# Side-chain swaps in a nanobody against an Actinomycetes carrier domain-containing protein

The target was a carrier domain-containing protein from Actinomycetes.

Target sequence: MTAPWDSAFESILRSVLRTLSDAEPLRADLELAAAGLDSMASVELLLMLEETYGVEIPDELLQPVTFATAGSLWQAVSGLPSAEPRA

Starting nanobody, numbered sequentially along the chain: QWQLVESGGGLVQAGGSLRLSCTASGFTFKDFYLGWYRQTAGNEREWVAFIKSDEFKLYADSVKGRFTISRDNAKNTVYLQMNSLKPEDTAVYYCAAYAKGRGSLRHWGQGTPVTVSS

Backbone model:
Amino acid sequence: MTAPWDSAFESILRSVLRTLSDAEPLRADLELAAAGLDSMASVELLLMLEETYGVEIPDELLQPVTFATAGSLWQAVSGLPSAEPRA
Amino acid sequence: QWQLVESGGGLVQAGGSLRLSCTASGFTFKDFYLGWYRQTAGNEREWVAFIKSDEFKLYADSVKGRFTISRDNAKNTVYLQMNSLKPEDTAVYYCAAYAKGRGSLRHWGQGTPVTVSS
Repeated sequence: MTAPWDSAFESILRSVLRTLSDAEPLRADLELAAAGLDSMASVELLLMLEETYGVEIPDELLQPVTFATAGSLWQAVSGLPSAEPRA
Repeated sequence: QWQLVESGGGLVQAGGSLRLSCTASGFTFKDFYLGWYRQTAGNEREWVAFIKSDEFKLYADSVKGRFTISRDNAKNTVYLQMNSLKPEDTAVYYCAAYAKGRGSLRHWGQGTPVTVSS
């Protein structure tokens, strides 16, 4: 079963999920808090996602429900328009 | 080169208040996200508060309702108002700045110590 997200998203999540072993699959319904995501890691995750995907995560998405699972986070990020850098 | 300099730390009795300041030189804060962190001896640095460039604020659960982060872009300064202080708030406090969209470009201050006595 392939994940709905790319390898960059998976690498970012695995870098902040302290209790997820390399042998465990990162499933869309995985509860991120149960896998070791704490409040510090959530801020790091926000920063890495914005940089990697060139998006700005809007304030209304910075809620517990958005960060509840890998799937809900991916849906929020993948639906955002690119933030265009100034030339 | 740009720098971050924290100030306002010190010794305070439990139940008291302090206001920490962090001032930038060499760059302007308006396109940066800002944060406060703290560290006790022998432990990893702990996130305390975060403020986006539009002043949206996030707090660690341990400080919600007691601490307030704010920013004054005209003075290139971020503040942490700490009320109802407890001995467990004793730490060295650091400010951090993250370029929006470039979070890997993170800059730290040198830290300001806070001691809360019982």

Nothing was measured in a lab: every structure and outcome below was a computational prediction.

## 1. E55→A

The E55→A swap was predicted to enhance affinity. In the binder's CDR2, E55 had made no steady contact, whereas alanine packed against target D59. Removing a negative charge near that aspartate probably eased repulsion. This variant became the parent sequence.

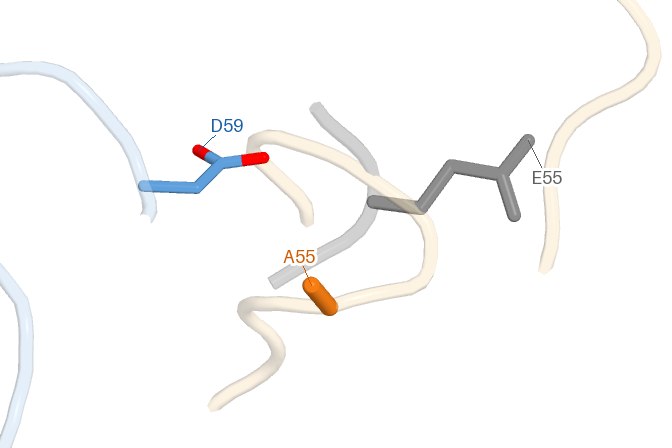
E55→A near target D59, with the old binder laid onto the new pose, the old side chain gray, the new one orange and the target residue blue. Throughout, dashed lines are the polar contacts of just the one model drawn; the text counts only contacts that most of the models share.

## 2. F29→V, L34→V and A55→E

Given F29→V, L34→V and A55→E, the binder was expected to bind far worse, and it could not be placed reliably on the target. A55→E returned an acid to the position that had touched target D59. F29 and L34 in CDR1 had no steady target contacts, so shrinking them may have disturbed the nanobody's own packing. No swap could be singled out, and the parent sequence was kept.

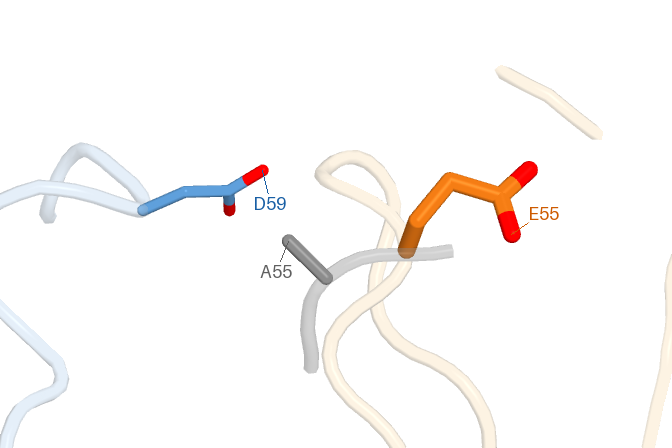
A55→E beside target D59, with the variant laid onto the parent's pose.

## 3. D31→W and K52→E

The mutant with D31→W and K52→E was predicted to bind far less avidly than the parent sequence. It gave no dependable complex and was dropped. In the parent, CDR1 residue D31 formed a salt bridge with target R86. CDR2 residue K52 paired with target D59, hydrogen-bonded to the backbone of target I57 and lay against target L62. Glutamate could supply neither of lysine's polar interactions and would probably repel that aspartate, although the tryptophan may also have contributed.

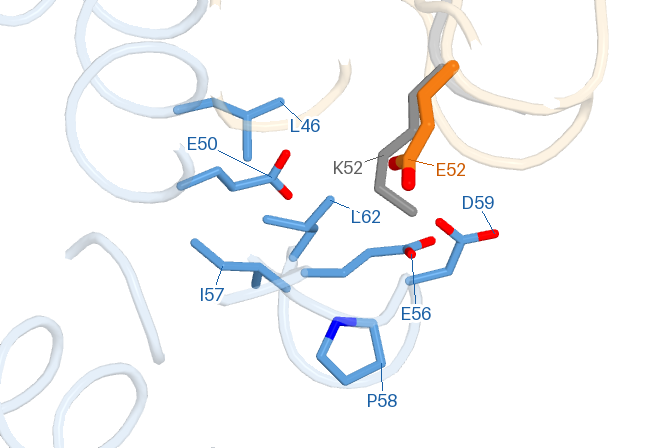
K52→E near target I57, D59 and L62, with the variant laid onto the parent's pose.

## 4. Y33→K and Y59→N

Together, Y33→K and Y59→N reduced predicted affinity and were not kept. Y33 in CDR1 had packed against target L47 and E50 while hydrogen-bonding to the latter. Lysine kept the leucine contact and formed a salt bridge with target E50, and binder K52 switched from target D59 to E50 as well. Binder position 59 only grazed target S39 either way. The new charge pairs may have been poor compensation for an aromatic ring, though Y33→K was not tested alone.

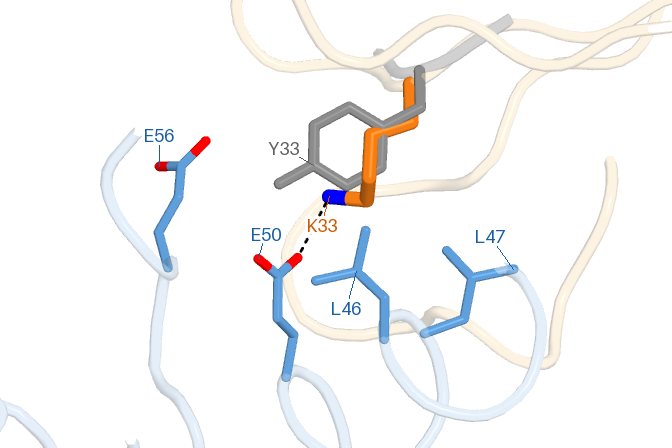
Y33→K among target L46, L47, E50 and E56.

## 5. K100→F, G101→R and R102→N

With K100→F, G101→R and R102→N in CDR3, the binder was expected to bind worse. The salt bridge from K100 to target E56 disappeared, and F100 and R101 scarcely reached the target. N102 gained a backbone hydrogen bond to target E51, but binder F50 and A55 lost their packing against target L47 and D59, respectively. Losing a complementary charge plausibly explained part of the decline. The parent sequence stayed.

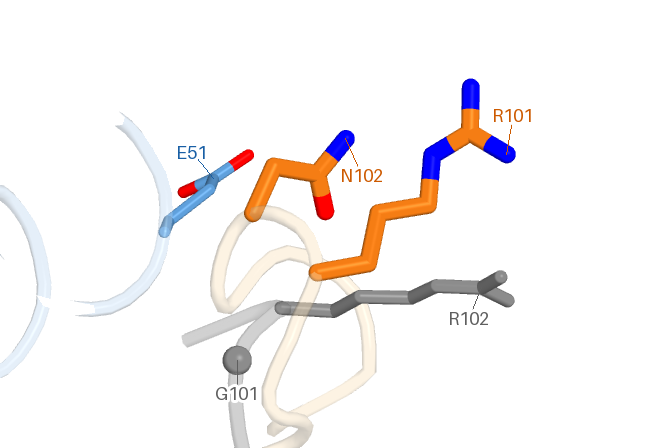
G101→R and R102→N near target E51, with the old binder laid onto the new pose.

## 6. D31→K and R102→H

The mutant with D31→K and R102→H was predicted to bind about as well as the parent sequence and was not adopted. Binder position 31 lost its salt bridge to target R86, while position 102 brushed target E51 before and after. The bridge therefore seemed dispensable, suggesting that its loss had not been the main problem in variant 3.

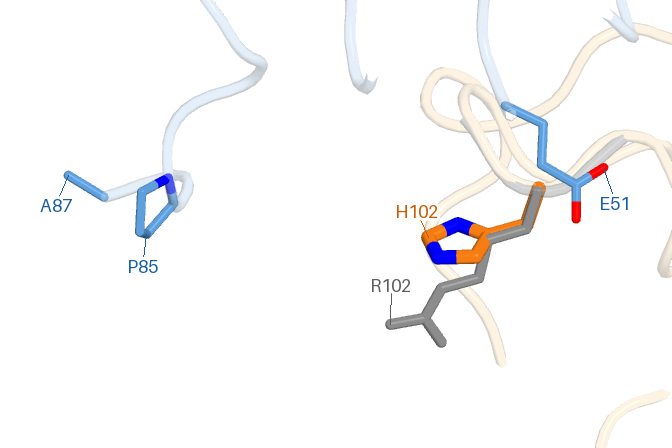
R102→H near target E51, P85 and A87.

## 7. G103→P

The G103→P swap lowered computed affinity and was set aside. This CDR3 glycine had only skimmed target L47 and E51, whereas proline packed against both. The closer contact did not explain the loss. Proline restricts the backbone, which may have been awkward for the loop in this particular sequence.

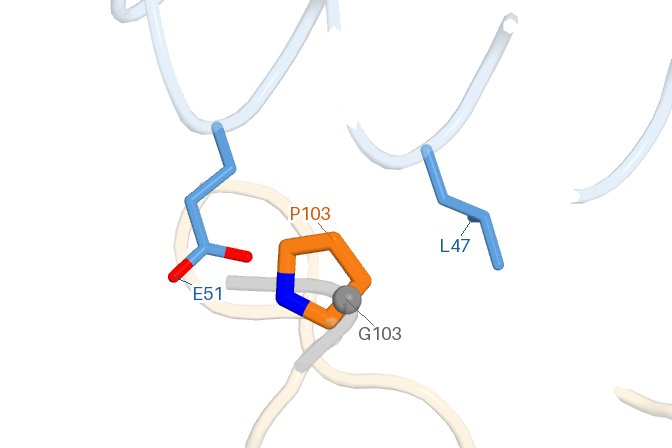
G103→P beside target L47 and E51.

## 8. R102→Q

Given R102→Q, the binder was expected to bind much as before, and the parent sequence was retained. Arginine had lightly touched target E51 and A87, and glutamine remained at the edge of E51. Binder F50 lost its packing against target L47 without evident cost. As in variant 6, the charge at binder position 102 appeared to matter little.

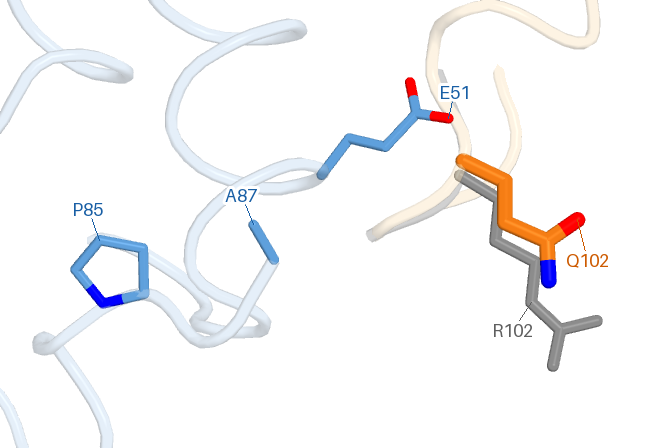
R102→Q near target E51, P85 and A87.

## 9. K52→L and G101→R

The mutant with K52→L and G101→R was predicted to bind more avidly and became the parent sequence. Leucine gave up lysine's contacts with target I57, D59 and L62 and settled against target L46. Where glycine had hardly touched, R101 made a backbone hydrogen bond to target E50 and lay along target V55 and E56.

The binder also shifted: its Y33 reached target L46 and L62, its F50 moved from target L46 and L47 to M40, and its W47 left target V43. Neither swap could take sole credit. R101 had made little contact in variant 5, so its role probably depended on its neighbours.

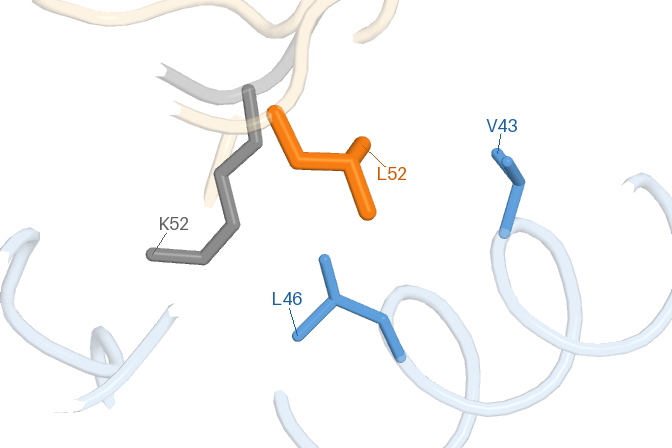
K52→L near target V43 and L46, with the old binder laid onto the new pose.

## 10. G103→P

In the new parent sequence, G103→P was again predicted to reduce affinity and was not kept. Here glycine had made a backbone hydrogen bond to target E51. Proline, which has no backbone NH, replaced it with packing against target L47, E50 and E51. Among other rearrangements, binder S53 lost a hydrogen bond to the backbone of target L62. In this setting, the added packing apparently did not repay the disturbance.

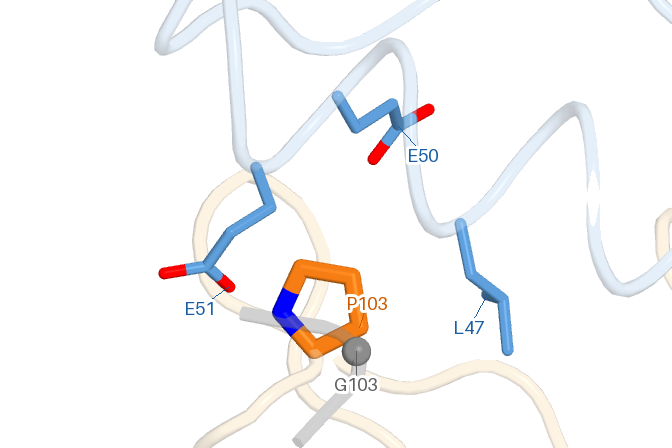
G103→P beside target L47, E50 and E51.

## 11. G103→F

With G103→F, the binder was expected to bind worse, so glycine stayed. Phenylalanine preserved the backbone hydrogen bond to target E51 and packed against target E44, L47 and M48. However, binder S104 lost both its backbone and side-chain hydrogen bonds to target E51. The bulky ring may have gained its contacts by displacing its neighbour.

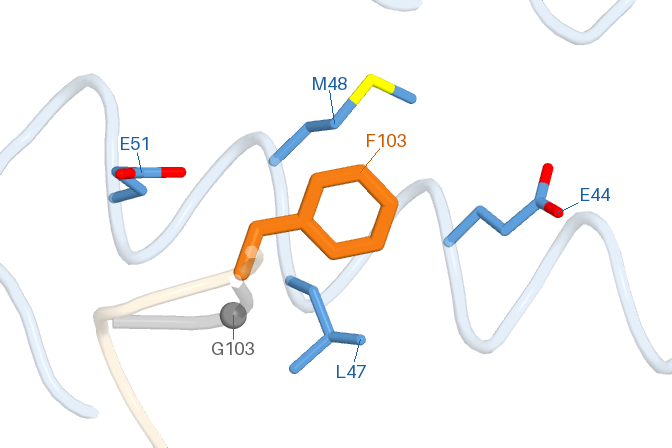
G103→F among target E44, L47, M48 and E51.

## 12. Y33→I and L52→I

The mutant with Y33→I and L52→I was predicted to bind far less avidly than the parent sequence and was discarded. I33 still met the target's hydrophobic helix face but lacked tyrosine's hydrogen bond to target E50. Binder position 52 moved from target L46 to V43 and L62. In CDR3, K100 lost a salt bridge to target D59, and R101 its backbone bond to target E50. Hydrophobic contact alone seemed insufficient, although the two swaps were not separated.

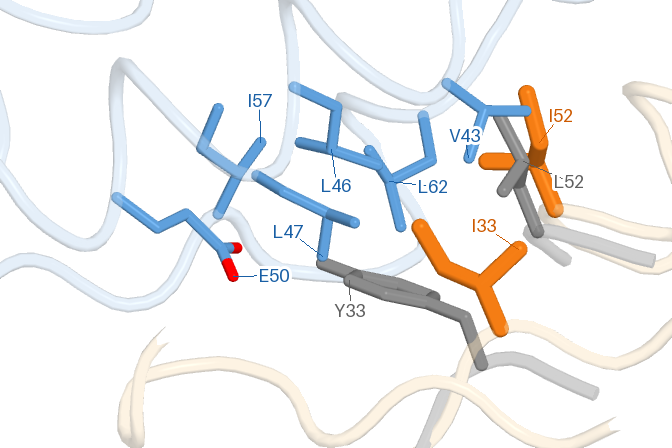
Y33→I and L52→I near target V43, L46, L47, E50 and L62.

## 13. Y98→W

The Y98→W swap reduced modelled affinity and was not carried forward. Both rings at this CDR3 position rested against target L47, so the contacts offered no explanation. The larger indole may simply have fitted less comfortably.

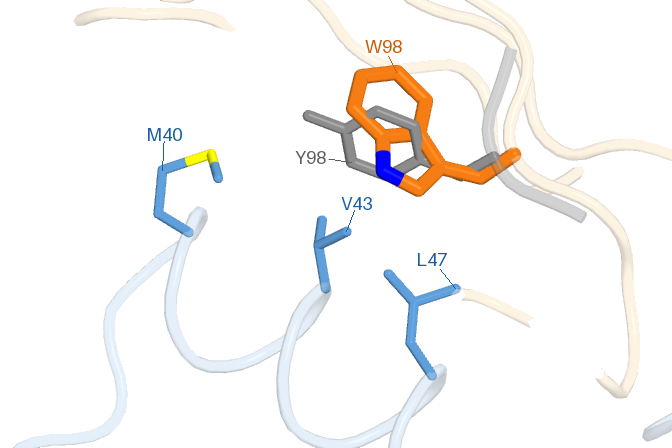
Y98→W near target M40, V43 and L47.

## 14. Y33→H, K100→Y and R101→Y

Given Y33→H, K100→Y and R101→Y, the binder was expected to bind far worse, and no trustworthy binding arrangement emerged. In the parent, Y33 combined broad packing with a hydrogen bond to target E50, K100 paired with target E56 and D59, and R101 lay against target V55 and E56. Shrinking the ring while removing positive charges from an acidic site probably cost too much at once. The parent sequence stood.

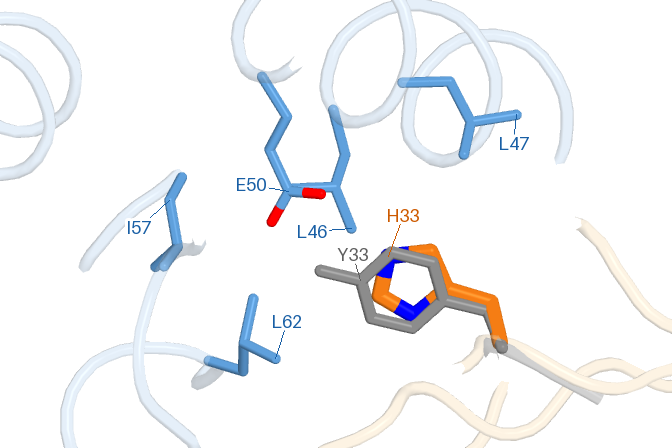
Y33→H near target L46, L47, E50 and L62, with the variant laid onto the parent's pose.

## 15. L52→K, Y98→F and G103→P

The mutant with L52→K, Y98→F and G103→P was predicted to bind more avidly and became the parent sequence. K52 recovered its salt bridge to target D59, its hydrogen bond to the backbone of target I57 and its contact with target L62. F98 still met target L47, and P103 traded glycine's backbone bond for packing against target L47, E50 and E51. Binder W47 returned to target V43, and binder F50 to target L46 and L47.

Proline alone had twice been unfavourable. It may have suited a sequence containing K52, F98 and R101 together, or the other swaps may have outweighed its cost.

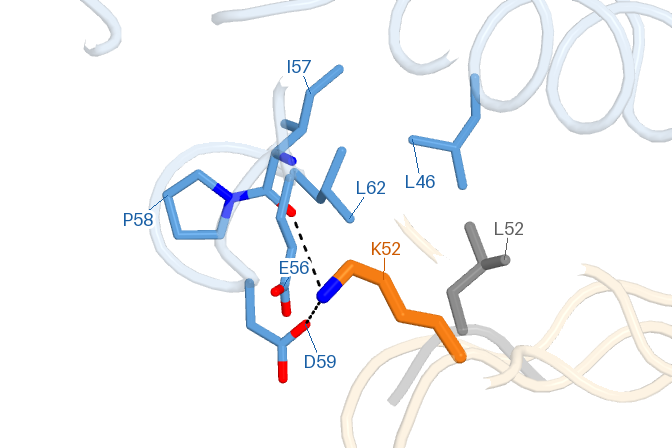
L52→K near target L46, I57, D59 and L62, with the old binder laid onto the new pose.

## 16. S53→K

The S53→K swap sharply reduced predicted affinity, so serine stayed. This CDR2 residue had hydrogen-bonded to target D59, whereas lysine paired with target E56. Binder K52 gained contacts with target L46 and E50, but binder R101 lost its backbone bond to target R86, and P103 its packing against target E50. Despite its complementary charge, the long side chain probably upset the surrounding interactions.

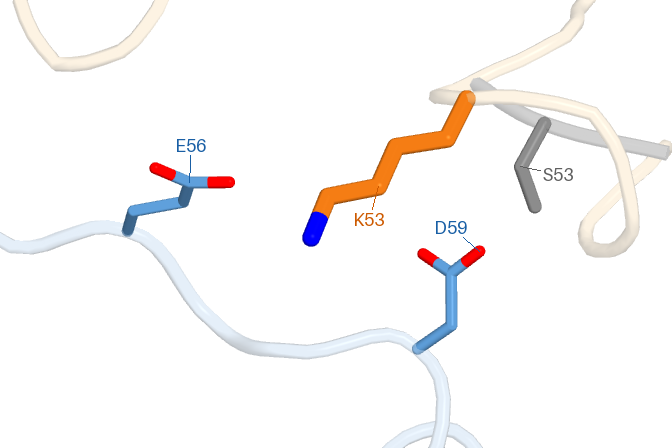
S53→K near target E56 and D59.

## 17. K100→Y

With K100→Y, the binder was expected to bind worse, and the swap was not kept. Tyrosine still packed against target E56 but could not form lysine's salt bridge. Binder K52 picked up a bridge to that glutamate, apparently without making up the difference. This single swap supported the inference that losing K100 had contributed in variants 5 and 14.

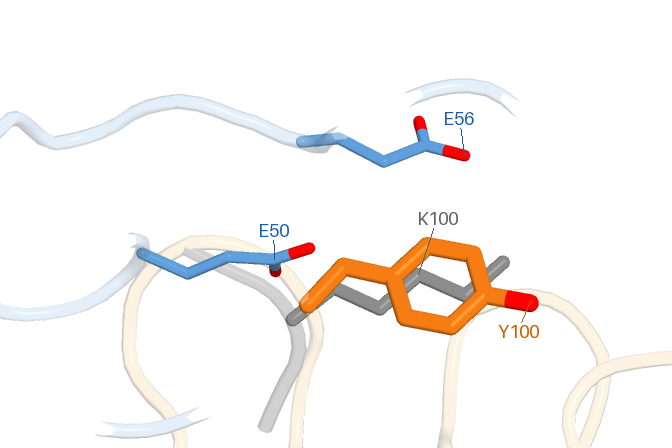
K100→Y near target E50 and E56.

## 18. F56→R, F98→Q and R102→G

The mutant with F56→R, F98→Q and R102→G was predicted to bind far less avidly than the parent sequence. Its position on the target was uncertain, and it was dropped. Binder F56 in CDR2 and F98 had covered target L62 and L47, respectively, while R102 had sat near the like-charged target R86. Polar replacements facing those leucines seemed the likeliest cause, since position 102 had tolerated other swaps, though glycine could also have loosened CDR3.

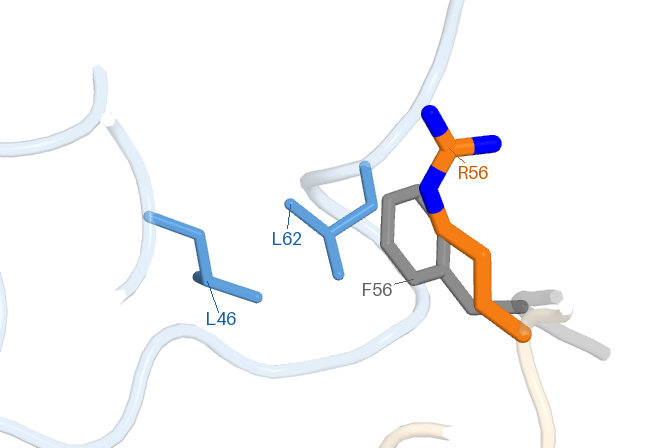
F56→R near target L46 and L62, with the variant laid onto the parent's pose.

## What the predictions favoured

The best design was variant 15, which differed from the start by E55→A, Y98→F, G101→R and G103→P. It was predicted to bind far better than the start, with a confidently modelled interface.

Final sequence: QWQLVESGGGLVQAGGSLRLSCTASGFTFKDFYLGWYRQTAGNEREWVAFIKSDAFKLYADSVKGRFTISRDNAKNTVYLQMNSLKPEDTAVYYCAAFAKRRPSLRHWGQGTPVTVSS

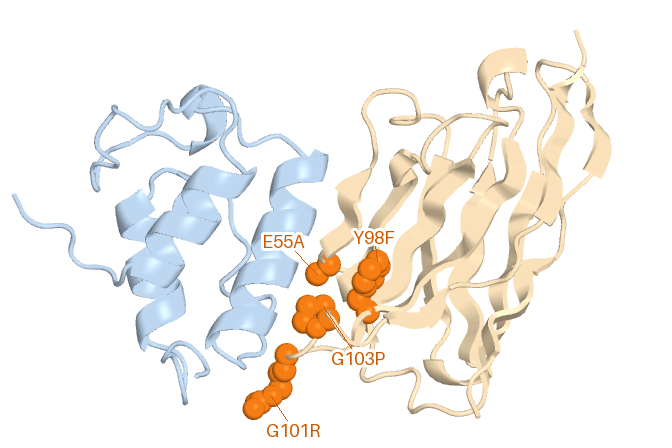
The whole final complex, with the target pale blue, the binder pale orange and side chains that differ from the start as orange spheres.

The predictions favoured aromatic cover for the target's hydrophobic surface. Binder Y33, W47, F50 and F98 lay along the helix bearing target M40, V43, L46 and L47, and binder F56 covered target L62. Tyrosine suited position 33, probably because it also hydrogen-bonded to target E50. W47 and F50 were never swapped, so their importance rested on contacts alone.

Around that surface, the target's acids favoured precisely placed partners: binder K100 for target E56, small polar S53 for target D59, and apparently S104 for target E51. Binder K52 also paired with target D59, although leucine served in a shifted pose. Alanine was preferred to glutamate at binder position 55, while position 102 accepted histidine or glutamine. R101 and P103 appeared in improved designs only alongside other swaps.

The predictions argued against acids at binder positions 52 and 55, lysine at 53, tryptophan at 98, phenylalanine at 103 and loss of the charge at 100. Less directly, they discouraged replacing Y33 or putting polar residues at 56 and 98. An added contact or salt bridge was not enough in itself to improve predicted binding.